Interviewer: The target is a lamin tail domain-containing protein from Zoogloeaceae: MATATRTLSAALQPVIEYDNPGYSSTILNIDVQNKGAAAVAGWKVLARRTKSAPLRDITPASITAADGNLVVTPSPRAAANLAAAANTQLALNVTLWDRVEIHFQGVGAELVAHWESL

The starting minibinder is: HKRQYLINAVLKGVNAFVQFKDGDESLKAEVKEIFHEWYDLMKDFIKDNPSKELKKSLKTVKKIVKKMDKNFNVKGISKKKVINLGKKVIKLAQ

This is the structural model for those sequences.
């Protein structure tokens, strides 16, 4: 299990950073809590297929598109607008990705994140 | 972990190749890198798990990698061929 705590700003910053070892489970399980006084204002999911490739934005365009590329449970919108004092769980299919980063923004939000792939 | 490393590289390679053939030209470098990884992991797997069928499939993967090294000349390689090759390698690796 990995963890991060981040005070968010107006700019996107990485909170979840996962390097896929290449032999483990295809599902990354994520728990995010917003300990701040304001909601998360936005997010991006960046990923690369290989260690030498650039990170590319794979953020779902909608909840329906998220289901086509990632197993997201619960909704990606819940993470993107996570309310003050709320928490959510995400499950991402990371089979195709060497590295996945999830970036968040939102002045007044403070995220505590935990993630694990089995 | 050699079996699982190989299986994962095959899945990544088939997916990336199919998306390239479906029009994502930006994936050339990634596809080439993943197929090199597939070839290397498969060669290493065969050292411990020799099989005539795996050795034949390795030769096919090698030919594809060589075409990728030659200005990514894969126009003669269909999505269906790569999908079937991937399924065969996974089945034989299990």
């Amino acid at each position: 299990m990995a963890t991060a705590t981040r005070t968010l700003s107006a700019a996107l910053q990485p909170v979840i950073e996962y390097d896929n070892p290449g032999y483990s489970s295809t599902i990354l399980n994520i728990d995010v809590q917003n300990k701040g006084a304001a909601a998360v204002a936005g997010w991006k999911v960046l990923a690369r297929r290989t260690k030498s490739a650039p990170l590319r934005d794979i953020t779902p365009a909608s909840i329906t598109a998220a289901d086509g590329n990632l197993v997201v449970t619960p909704s990606p919108r819940a993470a993107a607008n996570l309310a003050a004092a709320a928490n959510t769980q995400l499950a991402l299919n990371v089979t195709l990705w060497d590295r996945v980063e999830i970036h968040f923004q939102g002045v007044g939000a403070e995220l505590v994140a935990h993630w694990e792939s089995l | 972990h050699k079996r699982q490393y190989l299986i994962n590289a095959v899945l990544k390679g088939v997916n990336a190749f199919v998306q390239f053939k479906d029009g994502d030209e930006s994936l050339k470098a990634e596809v080439k890198e993943i197929f090199h990884e597939w070839y290397d992991l498969m060669k290493d797997f065969i050292k411990d798990n020799p099989s005539k069928e795996l050795k034949k499939s390795l030769k096919t993967v090698k030919k594809i990698v060589k075409k990728m090294d030659k200005n990514f000349n894969v126009k003669g390689i269909s999505k269906k061929k790569v999908i079937n090759l991937g399924k065969k390698v996974i089945k034989l690796a299990q």

All structures and outcomes here are computed predictions, not experimental measurements.

Does binding survive changing the binder's serine 26 to glutamate?

Designer: No, it is predicted to weaken greatly. Ser26, in helix 2, only grazes the target's Arg56. A glutamate might seem a natural partner for that arginine, but the variant has no reliable bound pose, so the contacts cannot explain the loss.

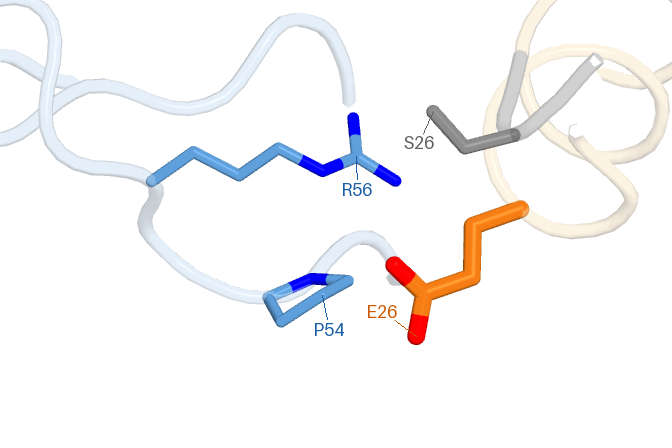
Serine 26 to glutamate, overlaid on the earlier pose near target Pro54 and Arg56, with the old side chain gray, the new one orange and target residues blue. Each close-up shows one of several predicted models, with close polar atoms joined by dashes; the discussion ignores those that don't recur across predictions.

Interviewer: Does the asparagine 15 to tyrosine variant bind more tightly or more loosely than the starting design?

Designer: Far more loosely, in the prediction. Asn15, in helix 1, hydrogen-bonds to the target's Arg49 and packs against its Leu96. With tyrosine, no convincing complex emerges. The large ring probably cannot place its polar group where the small amide sits.

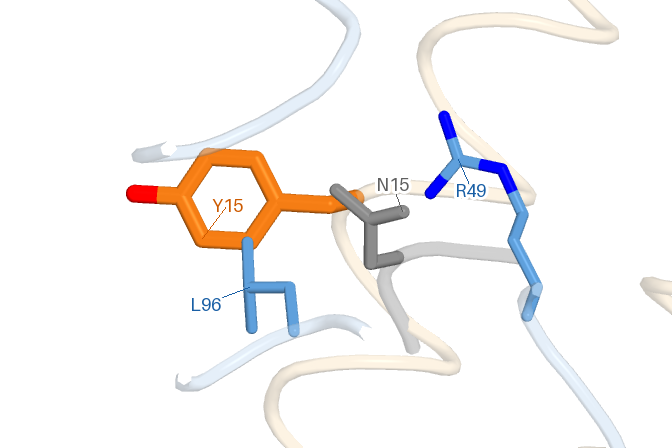
Asparagine 15 to tyrosine, with target Arg49 and Leu96.

Interviewer: Is binding lost on changing leucine 27 to methionine?

Designer: Yes, predicted binding declines steeply. Leu27, in helix 2, only brushes the target's Arg49 and Arg56, yet methionine leaves the binder's placement uncertain. Such light contacts do not account for so large an effect.

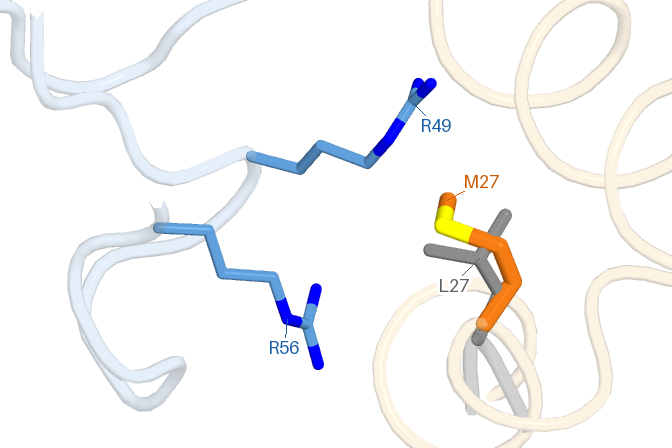
Leucine 27 to methionine, overlaid on the earlier pose beside target Arg49 and Arg56.

Interviewer: Is asparagine 15 to valine better, worse or the same for binding?

Designer: Much worse, as modelled, with no dependable pose. Valine is compact, but its side chain cannot hydrogen-bond to the target's Arg49. Since tyrosine also fares badly, this position seems to need both asparagine's size and its polarity.

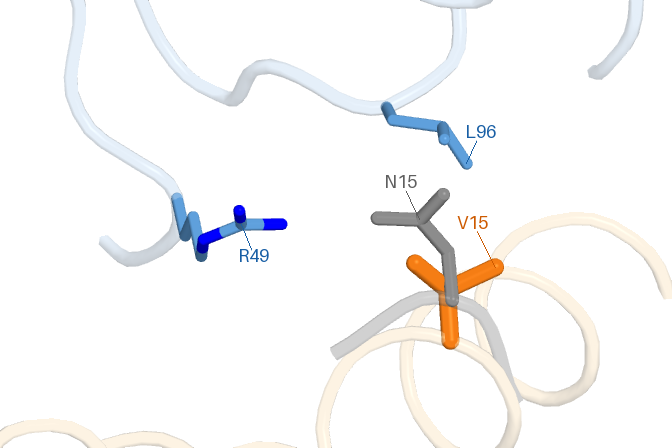
Asparagine 15 to valine, with target Arg49 and Leu96.

Interviewer: Does binding stay intact with isoleucine 34 to methionine?

Designer: No, it is expected to weaken sharply. Ile34, in helix 2, rests against the target's Thr50, while the variant finds no clear binding position. Both side chains are hydrophobic, so isoleucine's stiffer, branched shape may be what matters.

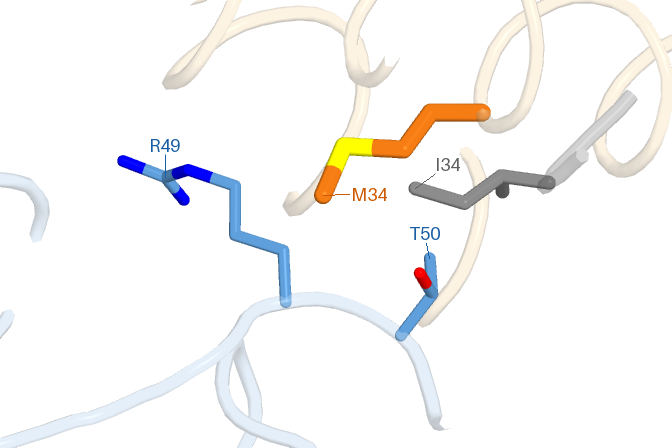
Isoleucine 34 to methionine, with target Arg49 and Thr50.

Interviewer: Does tyrosine 5 to aspartate make binding tighter or looser?

Designer: Much looser, by prediction. Tyr5, in helix 1, lies against Gly22 and Tyr23 in a target loop. The variant cannot be placed with confidence. Aspartate is short and negatively charged, and probably cannot cover that surface.

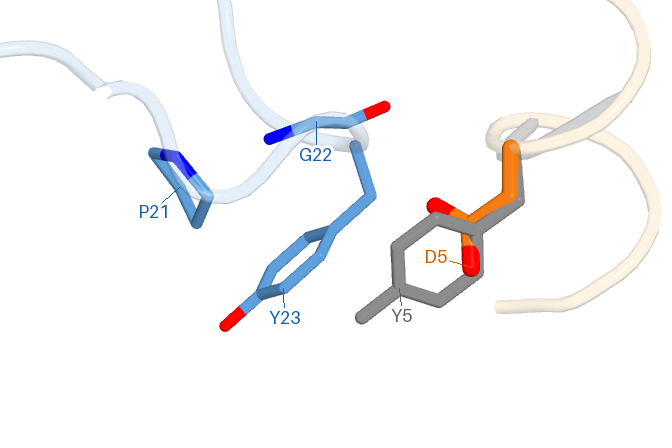
Tyrosine 5 to aspartate, overlaid on the earlier pose near target Pro21, Gly22 and Tyr23.

Interviewer: Is binding lost with glutamate 30 to aspartate?

Designer: No, predicted binding is about the same. Glu30, in helix 2, forms a salt bridge with the target's Arg56 and packs against its Arg49 and Ala53. Aspartate keeps the Arg56 and Arg49 contacts, trading Ala53 for packing and a hydrogen bond with target Thr50. Either acid appears to serve, so the starting design remains the best so far.

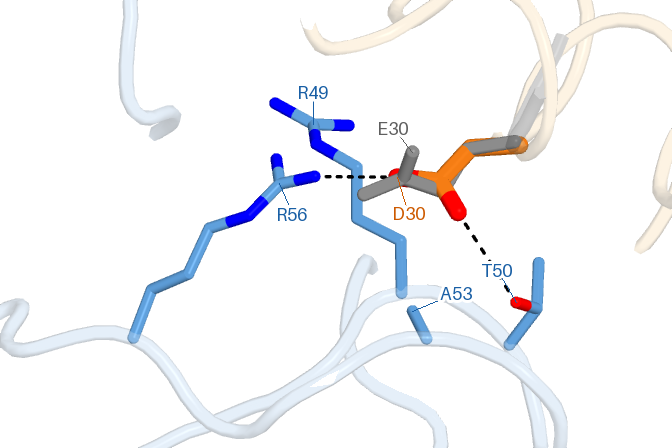
Glutamate 30 to aspartate, with target Arg49, Thr50, Ala53 and Arg56.

Interviewer: Is the glutamate 33 to histidine variant better, worse or the same?

Designer: Far worse, as computed. Glu33, in helix 2, hydrogen-bonds to the target's Thr50 and Ser52 and also packs against that threonine. Histidine yields no trustworthy pose. A carboxylate suits a hydroxyl-bearing loop, and a ring probably cannot bridge it in the same way.

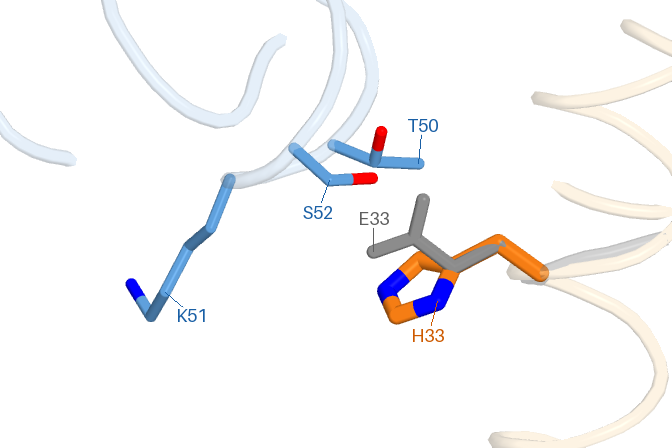
Glutamate 33 to histidine, overlaid on the earlier pose beside target Thr50, Lys51 and Ser52.

Interviewer: Does binding survive leucine 11 to isoleucine?

Designer: Yes, and it is predicted to improve. Either side chain packs from helix 1 against the target's Thr95, so the contacts do not explain the gain. Ile11 is carried forward in the best design so far.

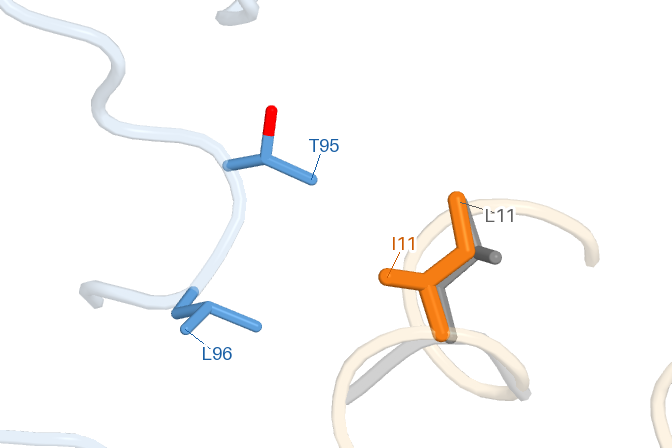
Leucine 11 to isoleucine, with target Thr95 and Leu96.

Interviewer: Compared with that design, does the leucine 27 to phenylalanine variant bind more tightly or more loosely?

Designer: Far more loosely, the prediction says. Leucine makes only glancing contact with the target's Arg49 and Arg56, and phenylalanine gives no well-defined complex. Together with methionine, this suggests that hydrophobicity alone cannot replace leucine's shape.

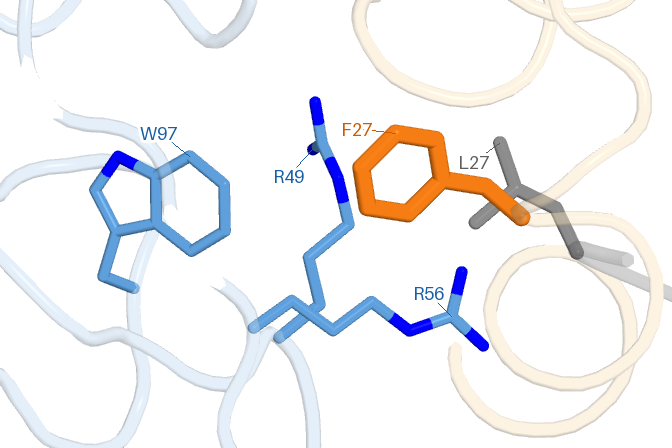
Leucine 27 to phenylalanine, with target Arg49, Arg56 and Trp97.

Interviewer: Is binding lost with glutamate 33 to aspartate?

Designer: Yes, modelled binding declines. Aspartate keeps the hydrogen bond to the target's Ser52 but loses both the hydrogen bond and the packing with its Thr50. The charge is unchanged and the chain is one carbon shorter, so reach seems to matter. Glu33 stays.

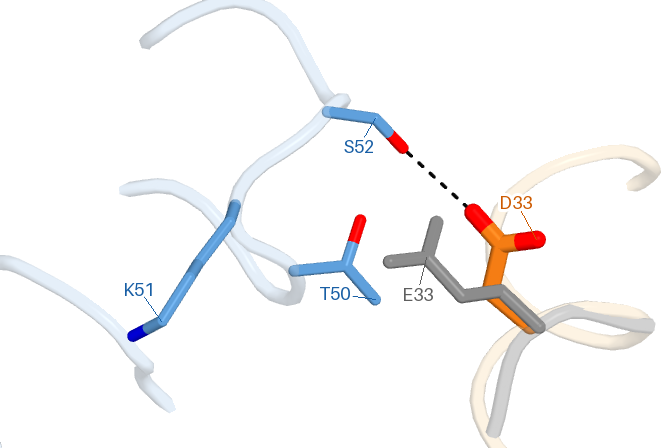
Glutamate 33 to aspartate, with target Thr50, Lys51 and Ser52.

Interviewer: Is isoleucine 34 to histidine better than the best design so far, worse or the same?

Designer: Much worse, by prediction. Where isoleucine packs against the target's Thr50, histidine offers a flat, polar ring, and the binding pose becomes uncertain. As with methionine, losing the branched hydrocarbon is a plausible cause.

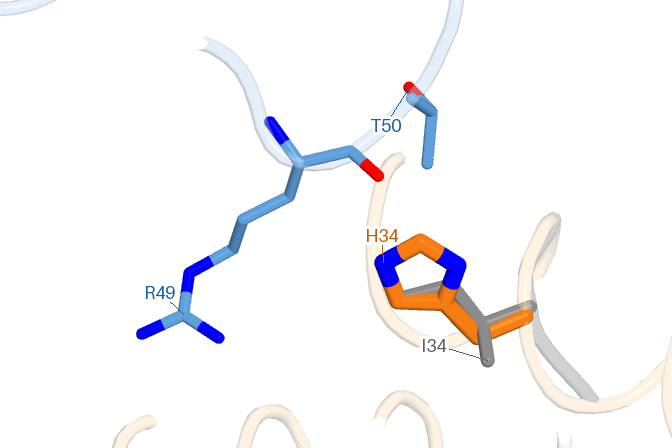
Isoleucine 34 to histidine, overlaid on the earlier pose near target Arg49 and Thr50.

Interviewer: Does binding come through alanine 16 to leucine intact?

Designer: No, computed binding weakens greatly. Ala16, in helix 1, just reaches the target's Arg49, and the variant has no reliable placement. Leucine may crowd that arginine, which the binder's Asn15 and Gln19 both hydrogen-bond to in the starting design.

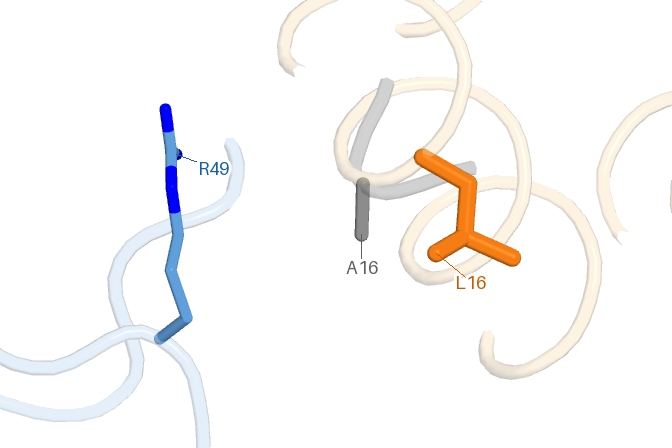
Alanine 16 to leucine, with target Arg49.

Interviewer: Does the asparagine 8 to arginine variant bind more tightly or more loosely?

Designer: More tightly, as predicted. Asn8, in helix 1, hydrogen-bonds to the backbone of the target's Gly22. Arginine packs against that glycine instead and hydrogen-bonds to the backbone of target Thr95 and Trp97. The binder's Lys12 also gains a hydrogen bond to the backbone of target Arg49. Arginine's length and hydrogen-bond donors probably let it reach carbonyls that asparagine cannot. Arg8 is kept alongside Ile11.

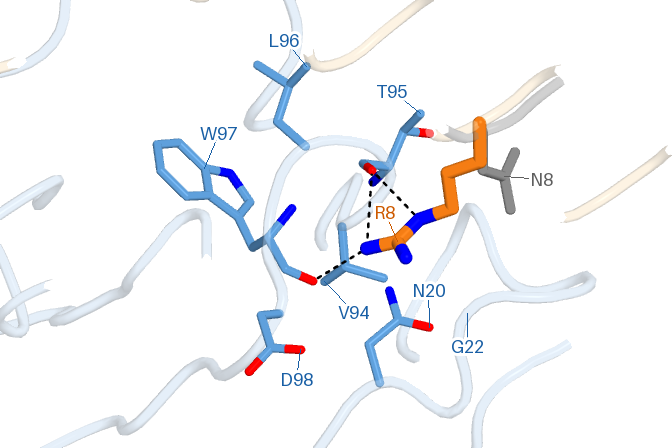
Asparagine 8 to arginine, with target residues including Gly22, Thr95 and Trp97.

Interviewer: Is binding lost with tyrosine 5 to arginine?

Designer: No, it is predicted to strengthen. Arginine keeps the packing against the target's Tyr23 but gives up its Gly22. Meanwhile the binder's Arg8 exchanges its backbone hydrogen bonds to target Thr95 and Trp97 for one to the backbone of target Ser24, and now packs against Thr95.

Unlike aspartate, both tyrosine and arginine have the length and flat surface to lie against an aromatic ring, and a positive charge can favor that pairing. The gain could come from this or from the shift at Arg8. Arg5 joins the best design so far.

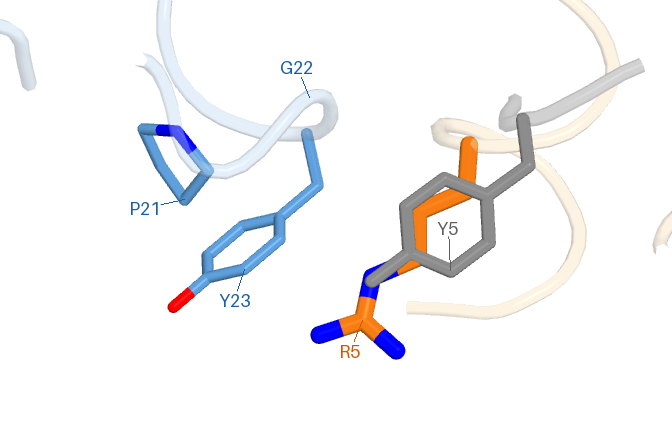
Tyrosine 5 to arginine, with target Pro21, Gly22 and Tyr23.

Interviewer: On this new background, is leucine 27 to phenylalanine better, worse or the same?

Designer: Worse, as modelled, though this time there is a pose to examine. Leu27 now packs against the target's Arg49, and phenylalanine keeps that contact and adds target Arg56. But the binder's Arg8 returns to the backbone of target Thr95 and Trp97, losing its Ser24 hydrogen bond and its Thr95 packing. The ring may nudge the binder out of its preferred seating, so an added contact need not help. Leu27 stays.

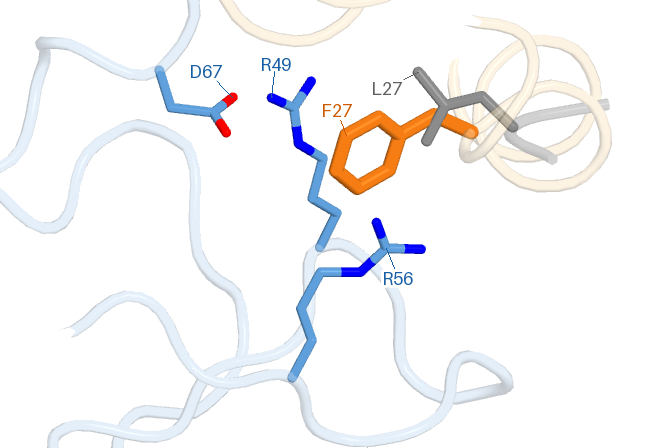
Leucine 27 to phenylalanine, with target Arg49, Arg56 and Asp67.

Interviewer: Does binding survive lysine 55 to arginine?

Designer: Yes, predicted binding is essentially unchanged. This position is in helix 3, where neither side chain makes lasting contact with the target. The substitution is not carried forward.

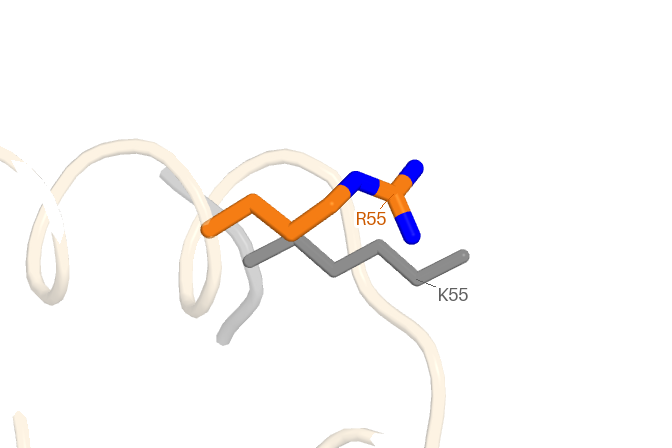
Lysine 55 to arginine, with no target residue close enough to be drawn.

Interviewer: Which design is best overall?

Designer: The one combining leucine 11 to isoleucine, asparagine 8 to arginine and tyrosine 5 to arginine. It is predicted to bind far better than the starting design, with a confidently modelled interface. Its sequence is: HKRQRLIRAVIKGVNAFVQFKDGDESLKAEVKEIFHEWYDLMKDFIKDNPSKELKKSLKTVKKIVKKMDKNFNVKGISKKKVINLGKKVIKLAQ

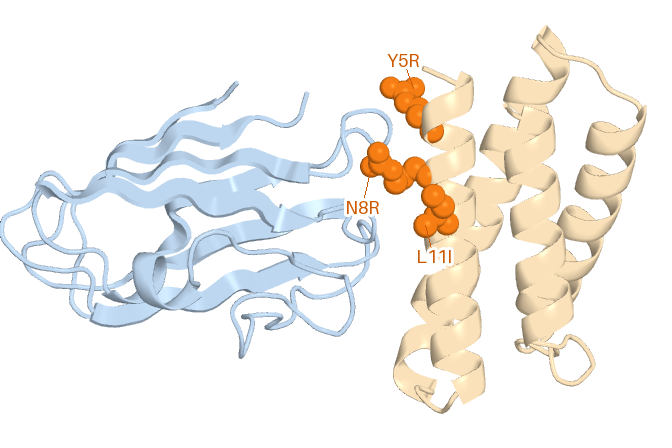
The whole final complex, with the target pale blue, the binder pale orange and the side chains that differ from the start as orange spheres.

Interviewer: What does this target want from a binder?

Designer: The predictions favor two helices that engage the target's loops. At the start of helix 1, the binder's Gln4 and Arg5, with His1 just before the helix, gather around target Tyr23. Position 5 does best with arginine among the residues tried. Long, positive side chains at binder positions 8 and 12 reach the target's backbone at Ser24 and Arg49, and a small amide at 15 meets target Arg49 and Leu96. Isoleucine is favored over leucine at 11, although it is not among the final design's contacts.

In helix 2, the predictions favor leucine at 27 against target Arg49, and either acid at 30 to pair with target Arg56. Position 33 appears to need glutamate's reach to span target Thr50 and Ser52, with a branched isoleucine at 34 against that same threonine.

They argue against aspartate at binder position 5, replacing Asn15, adding bulk at 16, glutamate at 26, a shorter acid or histidine at 33, and methionine or rings at 27 and 34. Even positions that hardly meet the target can be sensitive, and similar chemistry does not make a substitution safe.